The target is the addiction module toxin RelE from the Patescibacteria group.

Target sequence: MYHKHYTKRFQKSFKKVIRSGKIKREEVEFVINILASGDKLAPNYQDHPLHGRFDGFRECHVKGDLLLMYYIKNQELVLVLFDIGTHSELF

Starting nanobody, numbered sequentially along the chain: QVQLVESGGGLVQPGGSLRLSCAASGSISGTFARGWYRQAPGKQRELVAHIFRAGIIEYADSVKGRFTISRDNAKNTVYLQMNSLKPEDTAVYYCNEERRPRGYTEYTSGRFDDSWGQGTQVTVSS

Computed backbone of the complex, before any changes:
Amino acid sequence: MYHKHYTKRFQKSFKKVIRSGKIKREEVEFVINILASGDKLAPNYQDHPLHGRFDGFRECHVKGDLLLMYYIKNQELVLVLFDIGTHSELF
Amino acid sequence: QVQLVESGGGLVQPGGSLRLSCAASGSISGTFARGWYRQAPGKQRELVAHIFRAGIIEYADSVKGRFTISRDNAKNTVYLQMNSLKPEDTAVYYCNEERRPRGYTEYTSGRFDDSWGQGTQVTVSS
């Protein structure tokens, strides 16, 4: 089980996303809690590593075109929640 | 194996400036993030600034607007420009490198090592 760390970048983006009404807080936290438990996300979340410029980060599809960007510090057992948003907002 | 060498610490008056440098030697492939942490006596080590391979930069709230992290890829060196220094900035400043091998997945994760410098003292005192 990983300790959750919400970056400042994530917190700012998360507030915007929730205010937009595109998704409920509980829906995002559901995905985050699965990642924090060390379990694999169901295939529909399309969880995968990023490459090239963003090598070392991972992303998954929370709902529709909304992406969660994160990485793991395995030795510290920390899940770092880095950013959330649409593809165009993150990339 | 990566070795990190810090320089640029010292004694400075409040309101003054210092520039810290961190040169990395050895294999540089797999660098994910480089940054600075600091530790004051009796306190926990805290993040000051990170620069990720992707170019994204994050600062601690306490230094935002006063400190600037930058890198020179040709010299494999990361800098921390510290302006408007305050007595509360007094600490040992540590350079850090986080590595992720190419092809890294969360499964290979127990195998990547973070590297730390030995630290450089910054003292802000009148």

All structures and binding effects described here are computed predictions, not laboratory measurements.

The first trial makes E98L in the binder's CDR3, where Glu98 has no assignable contacts because the starting design cannot be placed reliably on the target. The predicted effect on binding is strongly favorable, and the variant becomes the running best. Leu98 packs against target Tyr71 and Lys73, probably because a nonpolar side chain suits the ring and the lysine's hydrocarbon stem better than a carboxylate does.

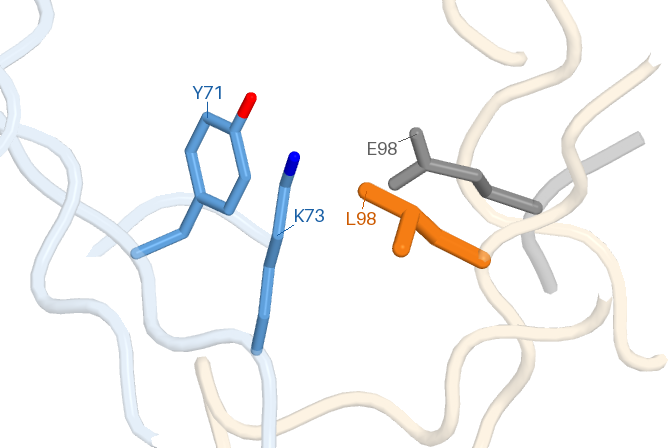
E98L beside target Tyr71 and Lys73, with the old side chain gray, the new one orange and target residues blue. In every panel, a dashed line is a polar contact in that particular model; the text goes by what most predictions agree on, which may be fewer bonds.

Trial 2 makes G110F in CDR3, where Gly110 forms a backbone-to-backbone hydrogen bond with target Ile72. The modelled grip loosens sharply, and the glycine stays. Phe110 keeps that bond and packs on target Arg58, Tyr70 and Ile72, but binder Tyr107 and Ser109 lose contacts with target Lys40 and Arg58. The ring may displace the neighboring loop.

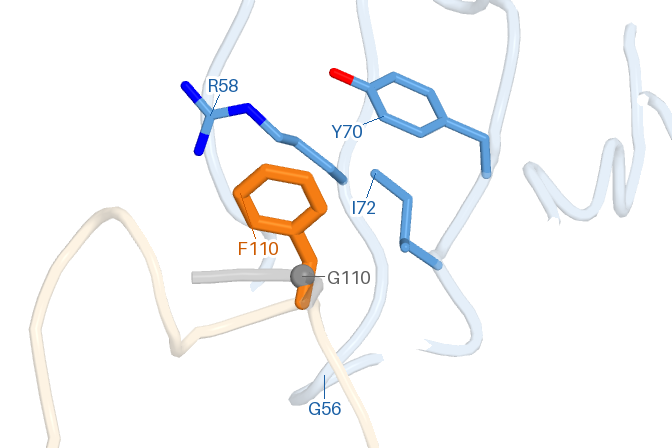
G110F with target Gly56, Arg58, Tyr70 and Ile72.

Trial 3 combines R102G/S109A/R111Y/D113Y in CDR3. Arg102 has no steady partner, Ser109 hydrogen-bonds to target Arg58, Arg111 bonds to target Tyr2 and packs on Ile72, and Asp113 bonds to target Asn74 and Gln75. Per the model, binding moves downward, and the set is dropped. Ala109 touches target Pro49 and the tyrosines pack on Asn74, but the hydrogen bonds from positions 111 and 113 vanish, a plausible but unisolated cost.

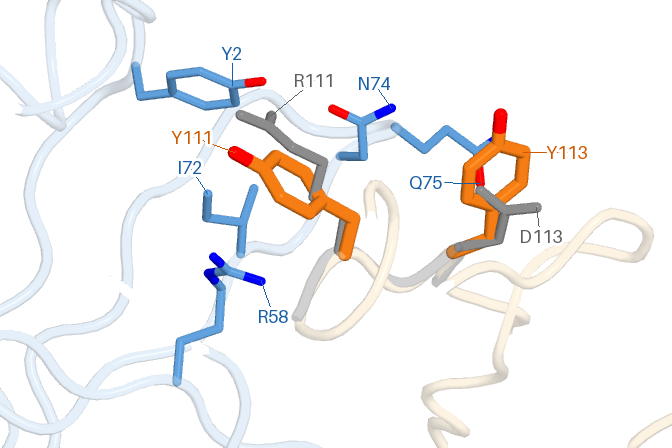
R111Y/D113Y with target Tyr2, Arg58, Ile72, Asn74 and Gln75.

Trial 4 makes D114T in CDR3, where Asp114 hydrogen-bonds to target Gln75 and lies against the like-charged Glu76. The complex is predicted to form more readily, giving a new running best. Thr114 keeps a backbone bond to Gln75 and hydrogen-bonds to Glu76. Trading repulsion for a small, neutral donor probably helps, even though binder Leu98 slips off target Lys73.

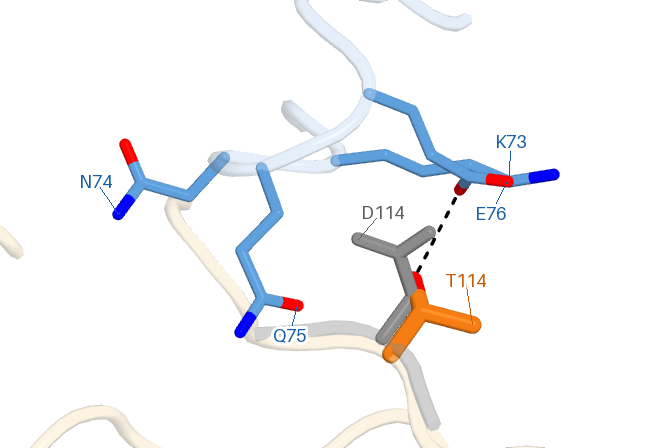
D114T with target Lys73, Asn74, Gln75 and Glu76.

Trial 5 combines A33L/I57D/Y107E/S109A. Ala33 in CDR1 has no steady contact, Ile57 in CDR2 grazes target Arg9, Tyr107 in CDR3 grazes target Lys40, and Ser109 bonds to target Arg58. The computed effect is favorable, and all four substitutions are carried forward. Leu33 packs on target Tyr71, Glu107 forms a salt bridge with Lys40, and Ala109 packs on Pro49 with a backbone bond to Arg58, while Asp57 stays peripheral. Binder Leu98 also regains Lys73. Added packing and charge pairing may each contribute.

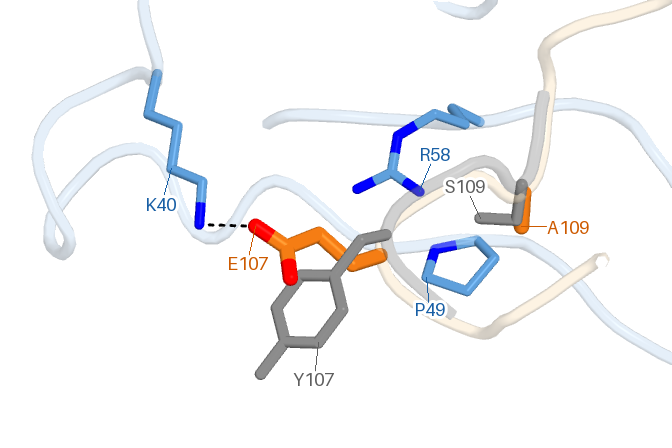
S109A/Y107E with target Lys40, Pro49 and Arg58.

Trial 6 makes T114K, replacing the threonine bonded to target Gln75 and Glu76. The predicted grip weakens greatly, so Thr114 remains. Lys114 forms a salt bridge with Glu76 but approaches target Lys73, and binder Glu106 loses its backbone bond to target Arg58. Flanked by opposite charges, this position seems to suit a neutral residue.

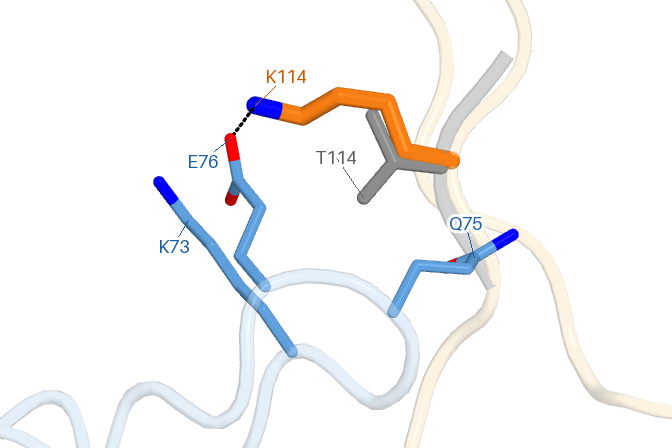
T114K with target Lys73, Gln75 and Glu76.

Trial 7 combines F52R/D57N/A109N/R111S. Phe52 in CDR2 packs on target Phe57, Tyr71 and Phe82, Asp57 skims target Arg9, Ala109 meets target Pro49 and Arg58, and Arg111 meets target Tyr2 and Ile72. Modelled binding falls steeply, and the set is discarded. No reliable pose remains. Putting a charge into the aromatic cluster is a possible cause, though untested alone.

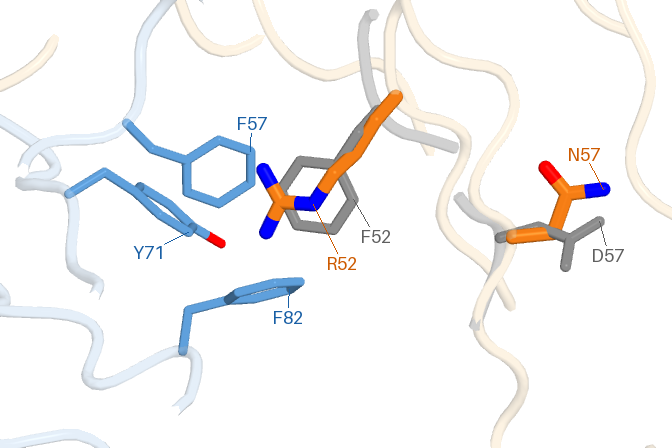
F52R/D57N laid onto the earlier design's pose, with target Phe57, Tyr71 and Phe82.

Trial 8 combines F52I/A54W/G110M/F112S. In CDR2, Phe52 occupies the aromatic cluster and Ala54 touches target Arg53. In CDR3, Gly110 pairs with the backbone of target Ile72, while Phe112 pairs with Ile72 and Asn74 and packs on Gly56 and Tyr71. The complex is expected to form far less readily, and nothing is retained. The binder has no dependable placement, perhaps because two rings are removed while two small residues grow.

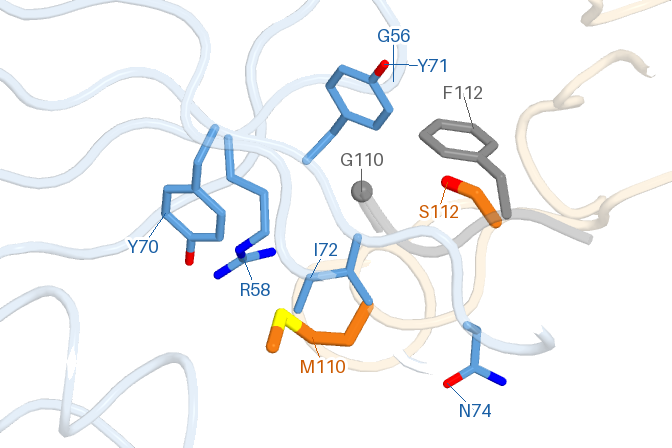
F112S/G110M with target Gly56, Arg58, Tyr70, Tyr71, Ile72 and Asn74.

Trial 9 combines F32L/I56R/R111K/F112Y. Phe32 in CDR1 packs on target Gly56, Phe57 and Tyr71, and Ile56 in CDR2 on target Phe54 and Phe82. Arg111 bonds to target Tyr2, and Phe112 rests on target Gly56 and Tyr71. The predicted effect is strongly detrimental, leaving the running best unchanged. Leu32 and Tyr112 preserve their contacts, but Lys111 loses Tyr2, and Arg56 leaves Phe82 and sits near target Arg9 and Arg53. Repulsion may be part of the cause.

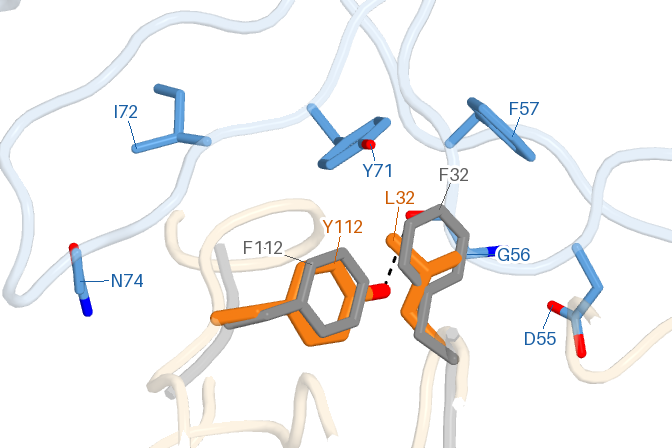
F112Y/F32L with target Asp55, Gly56, Phe57, Tyr71, Ile72 and Asn74.

Trial 10 makes L98M, changing the leucine against target Tyr71 and Lys73. The computed grip loosens, and leucine is kept. Met98 touches the same residues, although binder Thr114 stops packing on target Glu76. The contacts explain little, but branched leucine may fit more snugly.

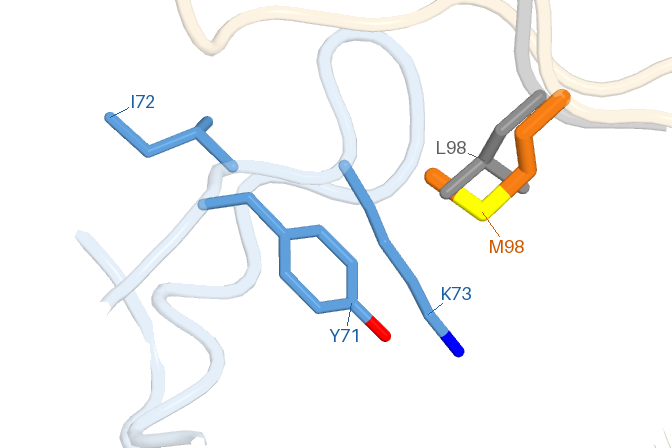
L98M with target Tyr71, Ile72 and Lys73.

Trial 11 makes E58Q in CDR2, where Glu58 forms a salt bridge with target Arg9. Per the model, binding declines, so Glu58 stays. Gln58 only brushes target Arg9 and Phe82. Since the side chains are similar in size, the charge is probably what matters.

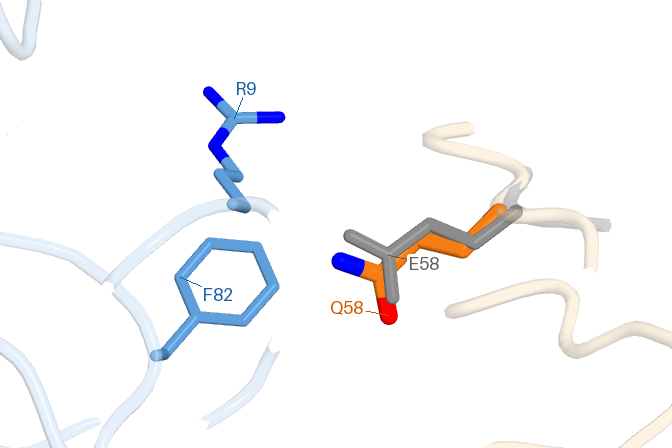
E58Q with target Arg9 and Phe82.

Trial 12 combines F32L/E106Q/G110F/R111L. Phe32 packs on target Gly56, Phe57 and Tyr71, Glu106 in CDR3 makes a backbone bond to target Arg58, and Gly110 and Arg111 engage target Ile72, the latter also Tyr2. The complex is predicted to form much less readily, and the set is rejected. Phe110 again lies on Arg58, while binder residues 106 and 109 lose their bonds to it. The Lys40 salt bridge and Tyr2 bond also disappear. The loop disturbance resembles that from G110F alone, though the other substitutions may add to it.

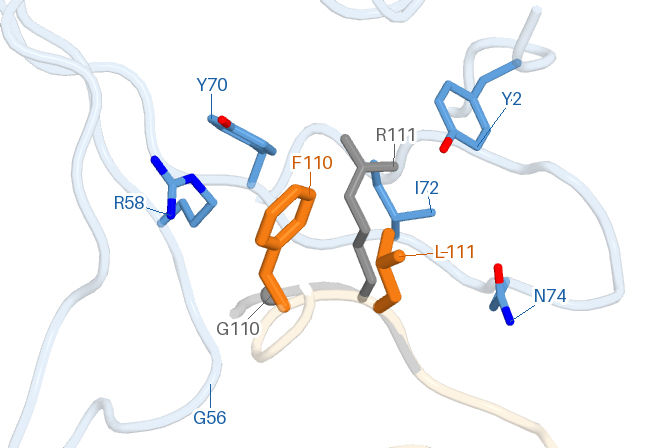
G110F/R111L with target Tyr2, Gly56, Arg58, Tyr70, Ile72 and Asn74.

Trial 13 combines I56L/Y104W/F112V/T114S. Ile56 packs on target Phe54 and Phe82, Tyr104 in CDR3 grazes target Gly56, Phe112 covers target Gly56 and Tyr71, and Thr114 lies on target Glu76. The modelled effect is strongly unfavorable, and none is adopted. Leu56 loses Phe54, Trp104 finds no steady partner, and Val112 and Ser114 keep hydrogen bonds but lose their packing. These losses may accumulate.

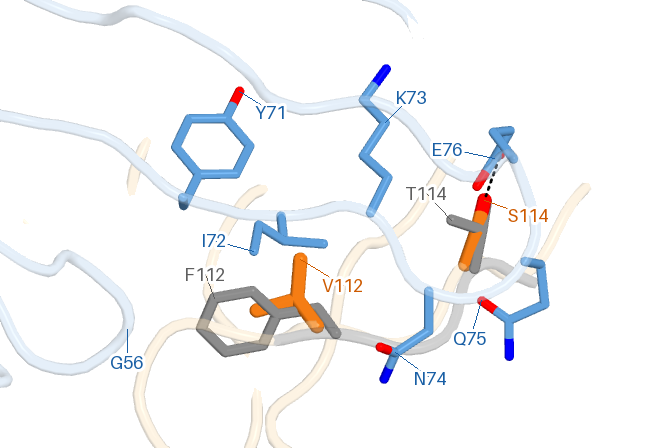
F112V/T114S with target Gly56, Tyr71, Ile72, Lys73, Asn74, Gln75 and Glu76.

Trial 14 makes I56W, replacing the isoleucine on target Phe54 and Phe82. The predicted grip slackens, and Ile56 remains. Trp56 keeps those partners and adds target Arg53 and Phe57, so the contacts do not explain the decline.

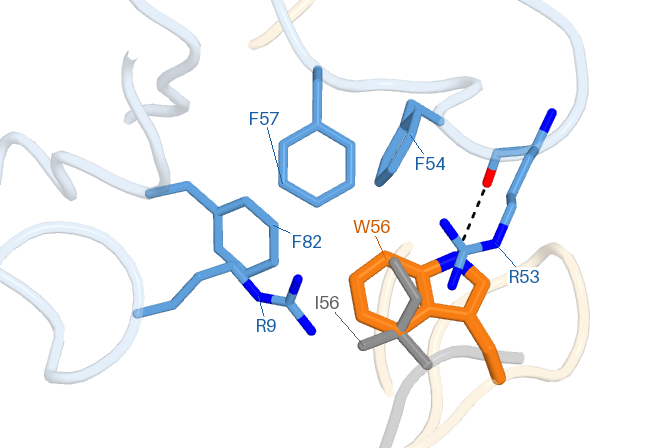
I56W with target Arg9, Arg53, Phe54, Phe57 and Phe82.

Trial 15 makes L98F, at the leucine packed on target Tyr71 and Lys73. Computed binding drops far below that of the running best, which stands. Phe98 keeps Lys73 but loses Tyr71, and binder Thr114 no longer packs on target Glu76. Together with L98M, this suggests that shape matters here as well as hydrophobicity.

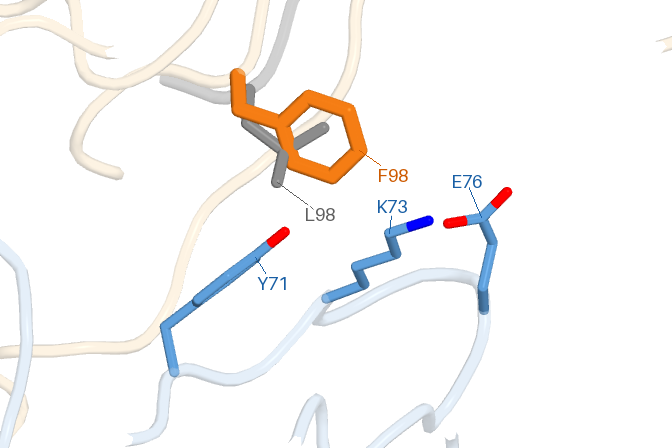
L98F with target Tyr71, Lys73 and Glu76.

Trial 16 makes F112V alone, removing the ring on target Gly56 and Tyr71. The complex is expected to form less readily, so Phe112 stays. Val112 preserves backbone pairing with target Ile72 and Asn74 but loses the packing, and binder Leu98 also leaves Tyr71. The ring probably supports the surrounding hydrophobic contacts.

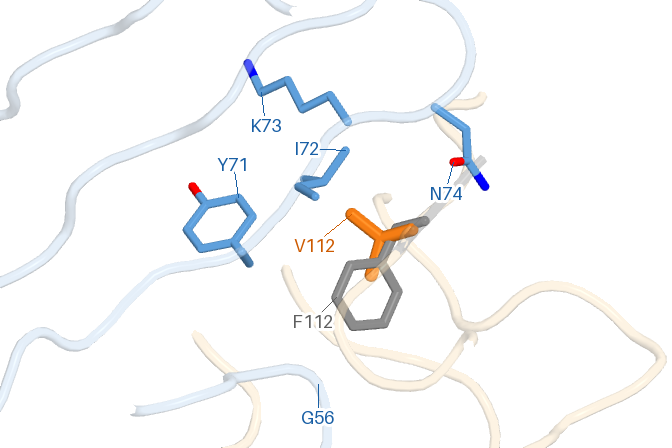
F112V with target Gly56, Tyr71, Ile72, Lys73 and Asn74.

Trial 17 makes F32Y, where Phe32 packs on target Gly56, Phe57 and Tyr71. The predicted effect is severely detrimental, and phenylalanine is retained. Tyr32 hydrogen-bonds to target Asp55 but leaves Phe57 and Tyr71, suggesting that the hydroxyl draws the ring out of the cluster.

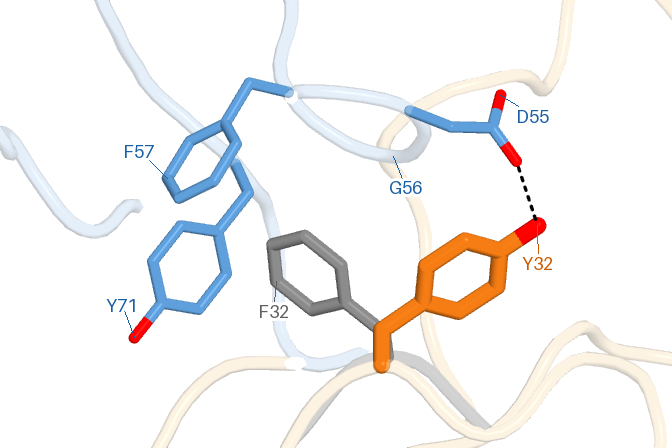
F32Y with target Asp55, Gly56, Phe57 and Tyr71.

Trial 18 combines L33F/F52L/E106L/T114Y. Leu33 packs on target Tyr71, Phe52 on the aromatic cluster, and Glu106 bonds to target Arg58, while Thr114 bonds to target Gln75 and Glu76. The modelled grip loosens drastically, and the set is dropped. No trustworthy pose emerges, as in the other variants lacking Phe52, although each carries further substitutions.

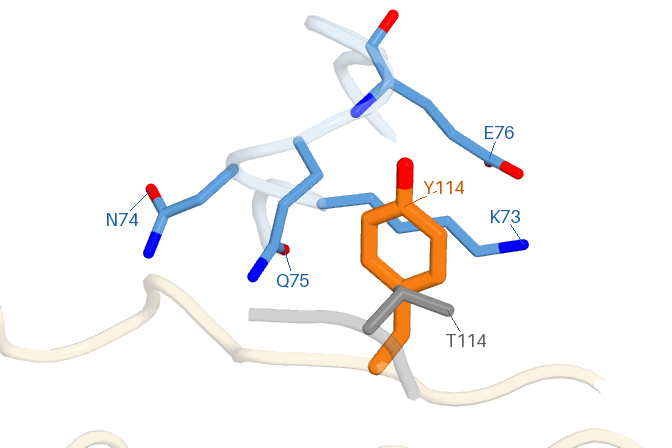
T114Y with target Lys73, Asn74, Gln75 and Glu76.

Trial 19 makes G110T, at the glycine paired with the backbone of target Ile72. Per the model, binding moves sharply downward, and Gly110 is kept. Thr110 packs on target Arg58 but loses the pairing, while binder Glu106 loses its bond to Arg58 and Glu107 its salt bridge to Lys40. As with phenylalanine, a side chain here appears to push the loop aside.

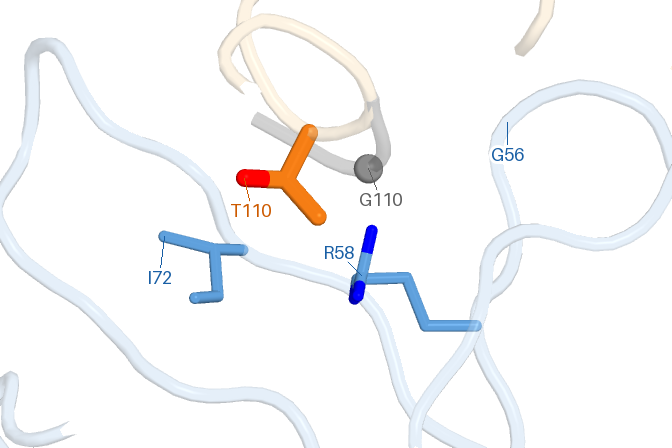
G110T with target Gly56, Arg58 and Ile72.

The overall best is the trial 5 design, A33L/I57D/E98L/Y107E/S109A/D114T, which has a confidently modelled interface and is predicted to bind far better than the start.

Final sequence: QVQLVESGGGLVQPGGSLRLSCAASGSISGTFLRGWYRQAPGKQRELVAHIFRAGIDEYADSVKGRFTISRDNAKNTVYLQMNSLKPEDTAVYYCNELRRPRGYTEETAGRFDTSWGQGTQVTVSS

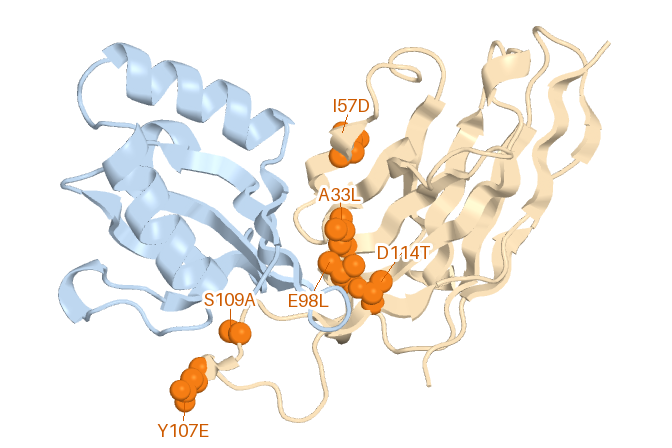
The final complex, with the target pale blue, the binder pale orange and side chains differing from the start as orange spheres.

The predictions favor a binder that covers target Tyr71 and the nearby Phe54, Gly56, Phe57 and Phe82 with well-fitted nonpolar side chains. Single substitutions support Phe32, Ile56, Leu98 and Phe112, whereas Leu33 and Phe52 are supported only by contacts and combined trials. CDR3 should pair its backbone with target Ile72 and Asn74, with glycine at 110 and, less certainly, the polar contacts of Arg111 and Asp113. At the edges, the predictions favor an acid at binder position 58 facing Arg9, probably another at 107 facing Lys40, and a neutral threonine at 114 beside Lys73 and Glu76. They disfavor a side chain at 110, either charge at 114, a hydroxyl on the ring at 32, and larger aromatic residues at 56 or 98, even when these bring new contacts.